# Mutations in a nanobody designed against dihydroneopterin aldolase

Target, dihydroneopterin aldolase from Tepidiphilus: MDSIFIEGLRVEARVGVYAREQVAPQSLTIDLSLGIPPEAGRGDELATTIDYARVIDRVKEELAGRHFRLLERLGEHLVGMLFAEFDASWVRVKIAKIGVRPEVKNVGILLERRRDVG

Starting nanobody (both chains are numbered sequentially): QVQLQESGGGLVQPGGSLRLSCAASGFIFYDNDMYWVRQAPEKGLEWVSTISGGDDNTYYKDSVKGRFTVSRDNAKNTLYLQMNSLKPEDAAQYYCARYEISRYRGTVKEYRGQGTQVTVSS

Modelled complex:
Amino acid sequence: MDSIFIEGLRVEARVGVYAREQVAPQSLTIDLSLGIPPEAGRGDELATTIDYARVIDRVKEELAGRHFRLLERLGEHLVGMLFAEFDASWVRVKIAKIGVRPEVKNVGILLERRRDVG
Amino acid sequence: QVQLQESGGGLVQPGGSLRLSCAASGFIFYDNDMYWVRQAPEKGLEWVSTISGGDDNTYYKDSVKGRFTVSRDNAKNTLYLQMNSLKPEDAAQYYCARYEISRYRGTVKEYRGQGTQVTVSS
Repeated sequence: MDSIFIEGLRVEARVGVYAREQVAPQSLTIDLSLGIPPEAGRGDELATTIDYARVIDRVKEELAGRHFRLLERLGEHLVGMLFAEFDASWVRVKIAKIGVRPEVKNVGILLERRRDVG
Repeated sequence: QVQLQESGGGLVQPGGSLRLSCAASGFIFYDNDMYWVRQAPEKGLEWVSTISGGDDNTYYKDSVKGRFTVSRDNAKNTLYLQMNSLKPEDAAQYYCARYEISRYRGTVKEYRGQGTQVTVSS
């Protein structure tokens, strides 16, 4: 099963429950994988596959004006947008905060979803 | 029960205008992203436009940008699509849609109405 992927996308988003987190964005790292439909890439045309540059732009735009209390909700929001606006058969999203605790490198959420055909 | 019902489709000439409506119920409308998608005969569903919940930011497929305008009335739980300068390639069944994440199933569920037909012919 083929996919496109984007690793290490740095974004700024308002995430958290504390007052300072609600008024200032934080840097997050996002990894994305989008499943390519079987017919994608058969022609040598961008229109036959998922445009990763547009995915990057839309993720950044979508997060710029929103606040989330939990990484989970941010992740669910991105998954919804990716399925609605791109022709992906499945989506995987990993979102990480860096330096949350001294004993861990980063903390985050991993979501994996596929279209519900039934 | 999530319910979506589209209306306002019809027959127009090239260059004409239509305004589609989508009545929504069964979920908290104002904080949910809402989408317009369309389907022409023998083609898959095609994304047209998004309006974000909460902040009402709007996004458009490149081929409709500048011609179509999505909006919402949160007091009436109604989504709109103003379509201007219509072209034959815009002819399709238009649906409003909402996407819901299912954590237990690991899936995304799509809710759509019955759709409303837009026909563009001279």

All structures and effects on binding described here are computed predictions, not laboratory measurements.

Design 1. The predicted outcome of T107W is a loss of binding. In the binder's CDR3, Thr107 rests against target Arg114 and Asp116, whereas the tryptophan variant cannot be placed reliably on the target. The indole may be too bulky for this spot. The starting design remains the running best.

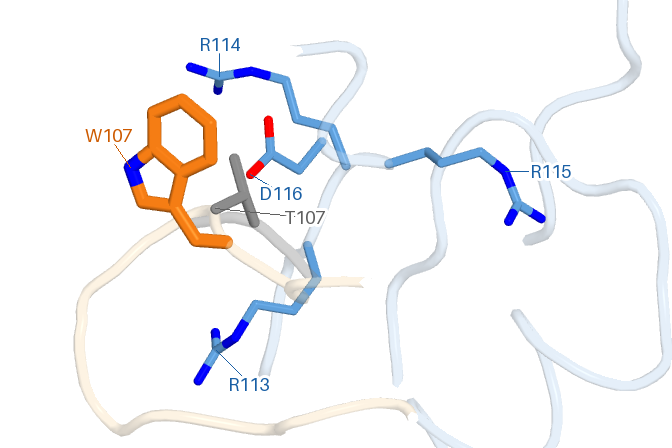
T107W beside target Arg113, Arg114, Arg115 and Asp116, with the old side chain gray, the new one orange and target residues blue. Here and below, any dashes link polar atoms that lie close in one sampled model; a bond that most other predictions lack is treated as absent in the text.

Design 2. Following D55T, the modelled complex is about equally stable. Asp55 in CDR2 only grazes target Gly65 and Arg66, and threonine keeps a marginal contact with Arg66. The negative charge appears to contribute little despite the nearby arginine, and the mutation is not kept.

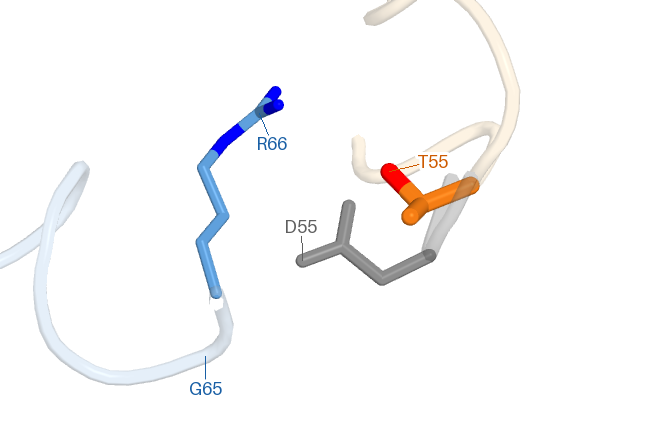
D55T beside target Gly65 and Arg66.

Design 3. Judged against the running best, K109H confers no real change in predicted binding. Lys109 in CDR3 scarcely reaches target Asp116, while histidine lies against it and forms a hydrogen bond. The closer contact brings no evident benefit, so Lys109 stays.

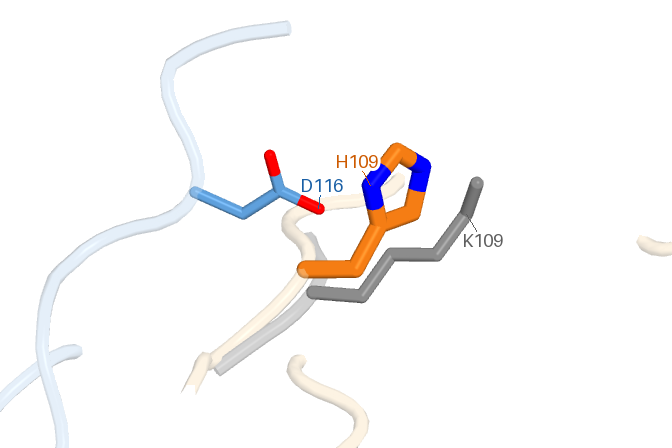
K109H beside target Asp116.

Design 4. With Y99M, predicted binding goes up. Tyr99 in CDR3 sits against target Ala84, and methionine reaches both Ala84 and Phe83. An aliphatic side chain may fit this nonpolar stretch of helix better than a rigid ring with a polar tip. This design becomes the running best.

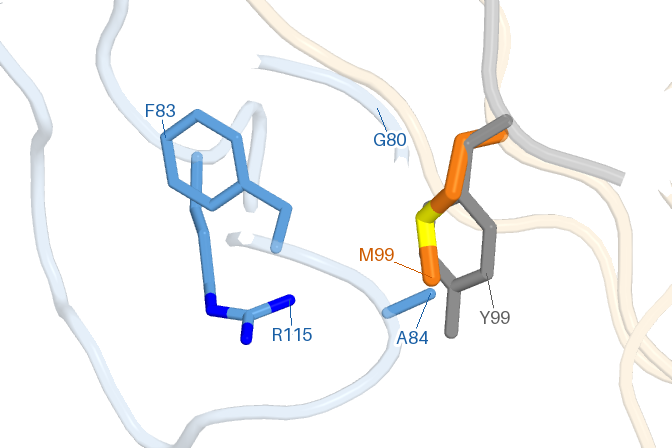
Y99M with target Gly80, Phe83, Ala84 and Arg115.

Design 5. When G106I is put into the binder, computed affinity rises. Gly106 in CDR3 makes a main-chain hydrogen bond with target Arg114, and isoleucine keeps it while adding side-chain packing on the same residue. Binder Asp33 takes over from Asp55 in a salt bridge to target Arg66, binder Ile101 reaches target Gly80, and binder Ser102 gains a backbone hydrogen bond to target Arg113. Binder Arg103 loses its packing and salt bridge with target Glu76. The added packing or a stiffer loop may explain the gain, and G106I is carried forward.

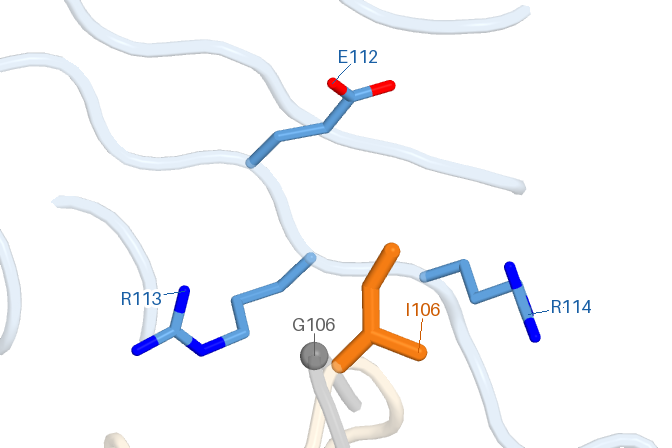
G106I with target Glu112, Arg113 and Arg114.

Design 6. The outcome of V108A is a large loss of predicted binding. Val108 in CDR3 leans on target Phe83 and pairs its backbone with that of target Arg114. With alanine, no dependable binding arrangement emerges. In this version of the loop, the two methyl groups that alanine lacks may be needed to seat CDR3. Val108 stays.

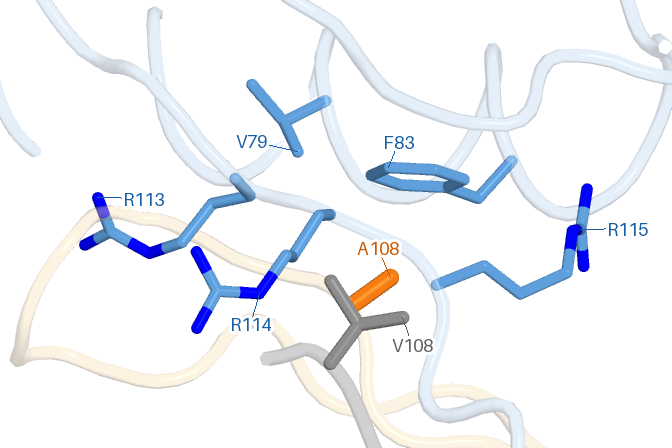
V108A laid onto the earlier design's pose, near target Val79, Phe83 and Arg114.

Design 7. Following V108D, the complex is predicted to be far less stable, and the binder's position becomes uncertain. Aspartate would put a charge where valine meets the ring of target Phe83, probably shedding water with little in return. The mutation is dropped.

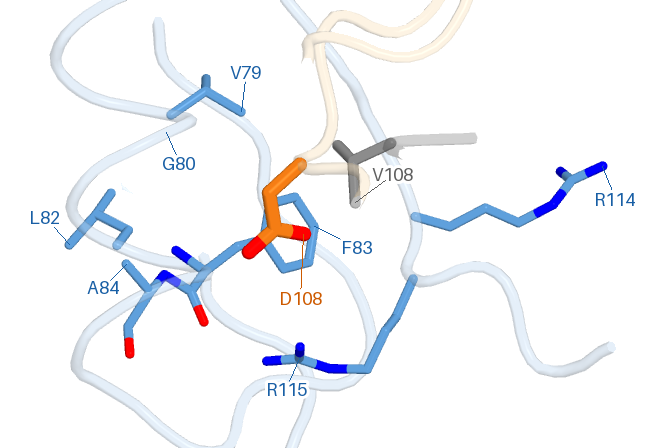
V108D laid onto the earlier design's pose, near target Val79, Phe83, Ala84 and Arg114.

Design 8. Compared with the running best, E110M leaves modelled binding essentially unchanged. Glu110 in CDR3 just brushes target Arg115, and methionine finds no consistent partner. Binder Tyr35 gains packing on target Glu85, and binder Val108 a main-chain hydrogen bond with target Asp116, without net benefit. Glu110 is retained.

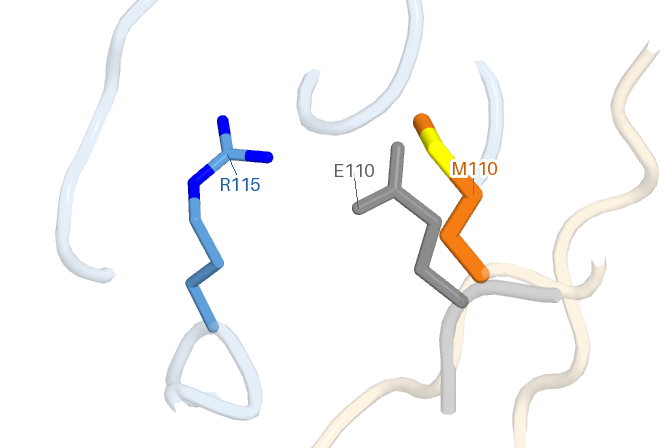
E110M beside target Arg115.

Design 9. With Y35F+T50I, predicted binding goes down sharply. Tyr35 in CDR1 lies against target Ala84, and Thr50 in CDR2 hydrogen bonds to target Glu85. The variant lacks both hydroxyls and has no reliable placement. Depriving the target's carboxylate of a polar partner is a plausible cause, but the two effects cannot be separated. Neither mutation is kept.

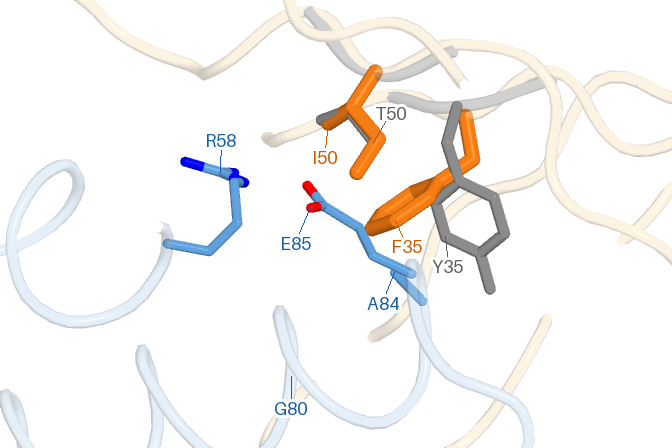
Y35F+T50I laid onto the earlier design's pose, with target Arg58, Gly80, Ala84 and Glu85.

Design 10. When S52N+D55R is introduced, predicted affinity rises. In CDR2, Ser52 only skims target Glu62 and Arg66, and Asp55 skims the same arginine. Binder Asn52 now hydrogen bonds to target Glu62, and binder Arg55 to the backbone of target Ala64, while binder Tyr35 gains packing on target Glu85. The longer hydrogen-bond donors seem to span a gap, although this design alone cannot apportion the credit. Both mutations enter the running best.

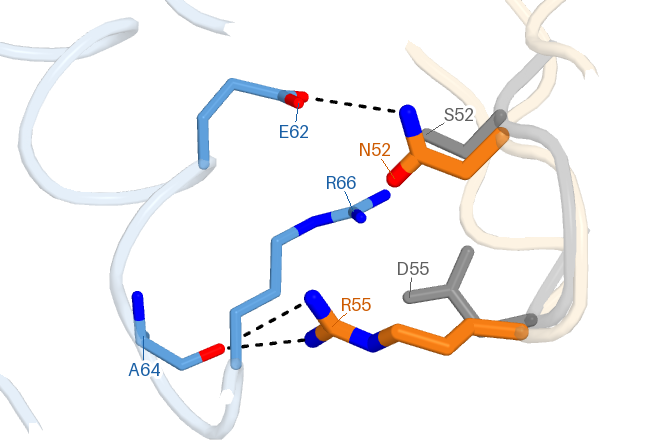
S52N+D55R with target Glu62, Ala64 and Arg66.

Design 11. The computed outcome of I101V+V108A is a large loss of binding. Ile101 in CDR3 covers Glu76, Val79 and Gly80 on a target helix, and binder Val108 meets Phe83 further along it. With both shortened, the binder is no longer placed with confidence. Lost nonpolar packing is the likely cause, but V108A alone is already damaging in design 6, so the cost of I101V is unknown. Both are discarded.

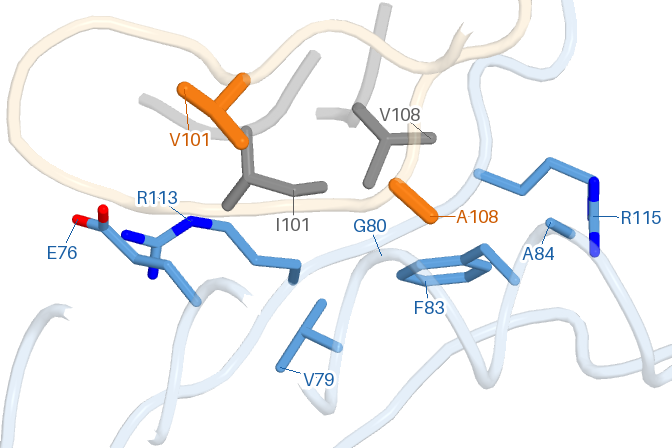
I101V+V108A laid onto the earlier design's pose, near target Glu76, Val79, Gly80 and Phe83.

Design 12. Following E110M, now alongside the altered CDR2, the predicted complex is about as stable as before. Binder Glu110 has no lasting target contact, and methionine only grazes target Ala84. Binder Met99 adds packing on target Gly80, and binder Val108 a main-chain bond with target Asp116. Position 110 appears peripheral, and the running best stands.

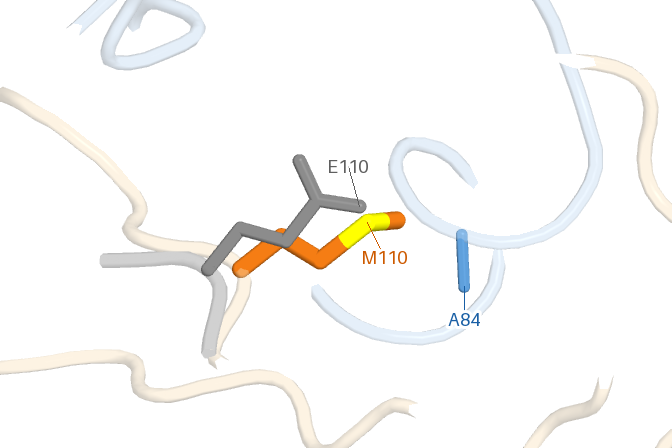
E110M beside target Ala84.

Design 13. Judged against the running best, V108A alone confers greatly diminished predicted binding. Valine's contacts with target Phe83 and Arg114 again give way to an ill-defined complex. The CDR2 mutations evidently do not compensate, and the damage does not require I101V. Val108 is kept.

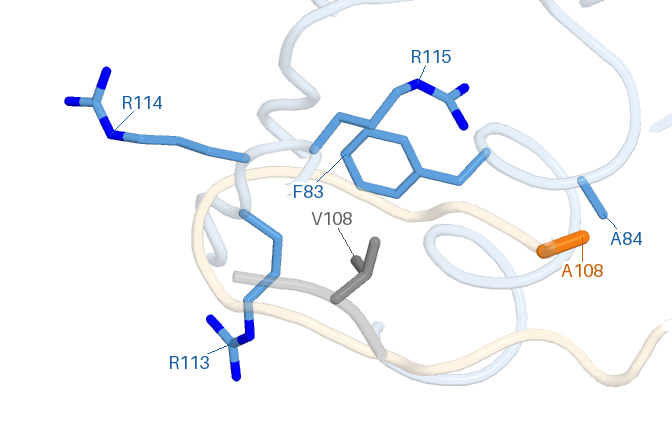
V108A laid onto the earlier design's pose, near target Phe83, Ala84 and Arg114.

Design 14. With I106G+V108A, predicted binding stays roughly level. Binder Gly106 keeps the main-chain bond with target Arg114, while binder Ala108 reaches target Phe83 and pairs with the backbone of Arg114 and Asp116. Binder Met99 and Lys109 gain packing on target Gly80 and Asp116, respectively, as binder Tyr35 and Ile101 lose it on target Glu85 and Glu76. Binder Arg103 also leaves the like charge of target Arg73. Only Gly106 distinguishes this design from design 13, so its flexibility may let the loop settle around the smaller alanine. The pair is not adopted.

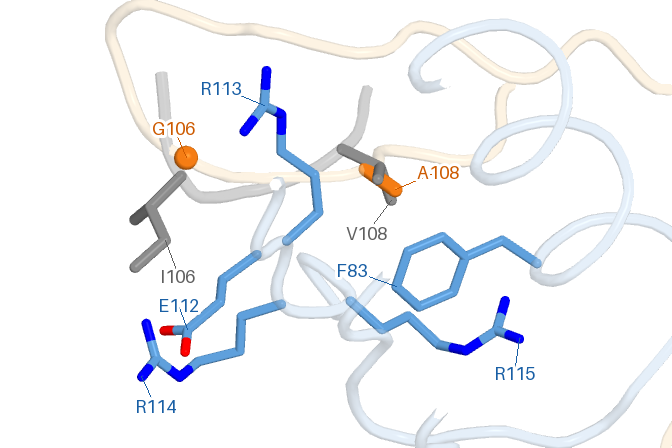
I106G+V108A with target Phe83 and Glu112 through Arg115.

Design 15. When I106G+E110M is put into the binder, modelled affinity holds. Binder Gly106 keeps its backbone bond to target Arg114 without isoleucine's packing. Target Asp116 gains a main-chain bond from binder Val108, packing from Lys109 and a faint contact from Met110. Binder Ile101 loses target Val79 and Gly80, and binder Ser102 its bond to target Arg113. These shifts may cancel, suggesting that the advantage of Ile106 depends on context. The running best is unchanged.

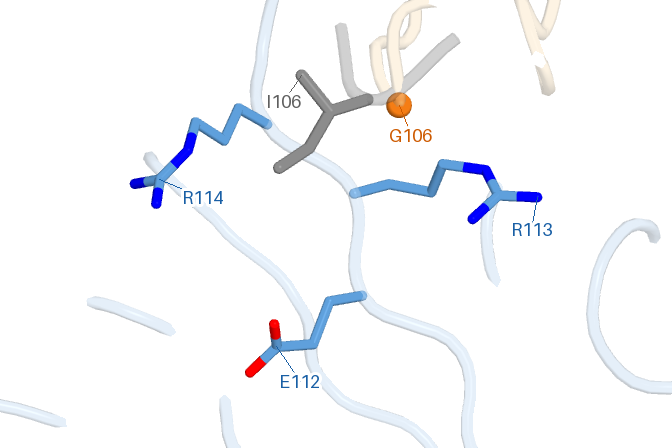
I106G with target Glu112, Arg113 and Arg114.

Design 16. The outcome of M99I is no real change in predicted binding. Isoleucine keeps methionine's contact with target Ala84 but not with Phe83. Binder Glu110 gains a salt bridge to target Arg115, and binder Tyr35 loses its packing on target Glu85. Aliphatic character at position 99 may therefore matter more than reaching Phe83. Met99 stays.

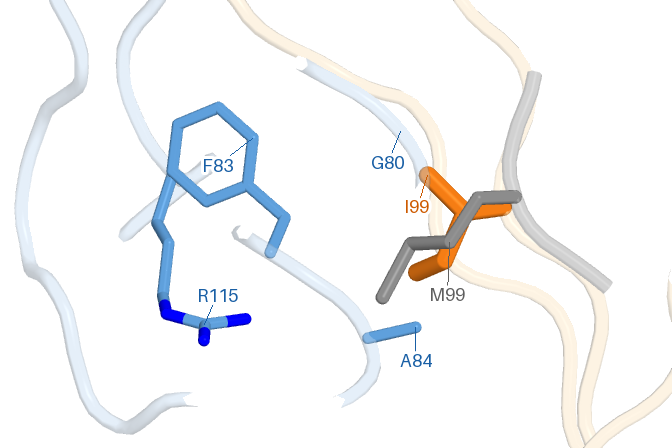
M99I with target Gly80, Phe83, Ala84 and Arg115.

Design 17. Following R55T, the computed complex is about equally stable. Arginine's hydrogen bond to the backbone of target Ala64 gives way to a slight contact with target Arg66, and binder Tyr35 comes off target Glu85. This tolerance points to binder Asn52 as the likelier source of the gain in design 10. Arg55 is retained.

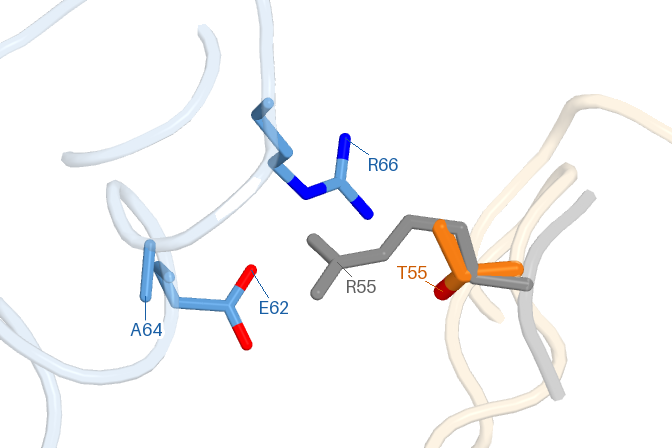
R55T with target Glu62, Ala64 and Arg66.

Design 18. Relative to the running best, Y59D confers much weaker predicted binding. Tyr59 in CDR2 lies across Arg58 and Glu61 on a target helix, and the aspartate variant has no well-defined position. It probably both forfeits the ring's broad packing surface and brings a negative charge toward target Glu61. Tyr59 stays.

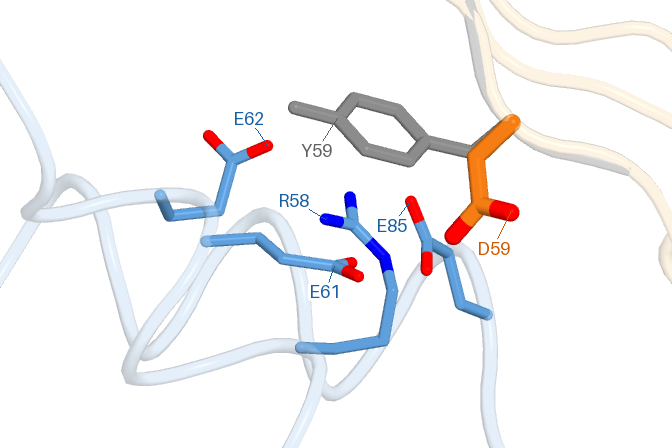
Y59D laid onto the earlier design's pose, with target Arg58, Glu61, Glu62 and Glu85.

Design 19. With R103N, predicted binding goes down. Arg103 in CDR3 sits near the like charge of target Arg73, while asparagine lightly touches target Glu76 and Arg113. These contacts do not explain the loss. Arginine may still be drawn to target Glu72 and Glu76, its salt-bridge partners in the starting design. The mutation is not kept.

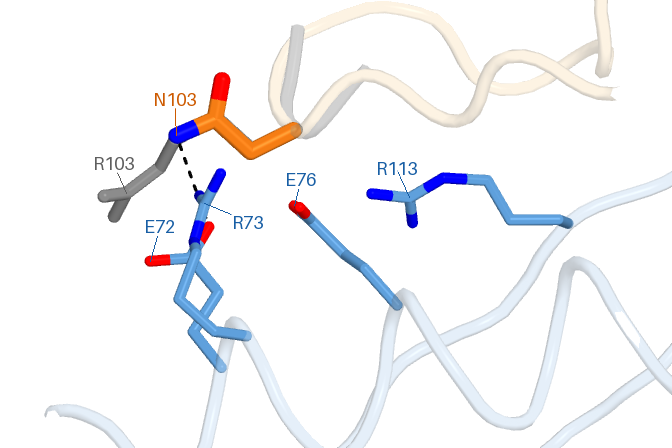
R103N with target Glu72, Arg73, Glu76 and Arg113.

The best design overall is design 10, which carries S52N+D55R+Y99M+G106I. It is predicted to bind far better than the starting design, with moderate confidence in the modelled interface.

Final sequence: QVQLQESGGGLVQPGGSLRLSCAASGFIFYDNDMYWVRQAPEKGLEWVSTINGGRDNTYYKDSVKGRFTVSRDNAKNTLYLQMNSLKPEDAAQYYCARMEISRYRITVKEYRGQGTQVTVSS

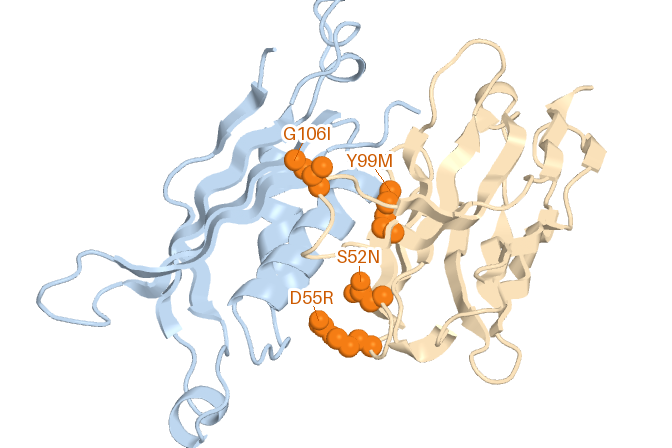
The whole final complex, with the target pale blue, the binder pale orange and side chains that differ from the start as orange spheres.

The predictions favor a binder whose CDR3 lays aliphatic side chains on the target helix from Glu76 to Ala84 and pairs its backbone with target Arg114. Methionine or isoleucine serves at binder position 99, alongside Ile101, Ile106 and Val108. Positions 106 and 108 are best chosen together, since alanine at 108 is tolerated with Gly106 but not with Ile106. Arginine is preferred to asparagine at 103.

Outside CDR3, the predictions favor tyrosine at binder position 59 against target Arg58 and Glu61, and probably asparagine at 52 as a donor to target Glu62. They also favor keeping the hydroxyl-bearing binder pair Tyr35 and Thr50 near target Ala84 and Glu85. Binder positions 55, 109 and 110 tolerate the substitutions tried. The changes to avoid in the binder are tryptophan at 107, aspartate at 59 or 108, and making 35 and 50 nonpolar together.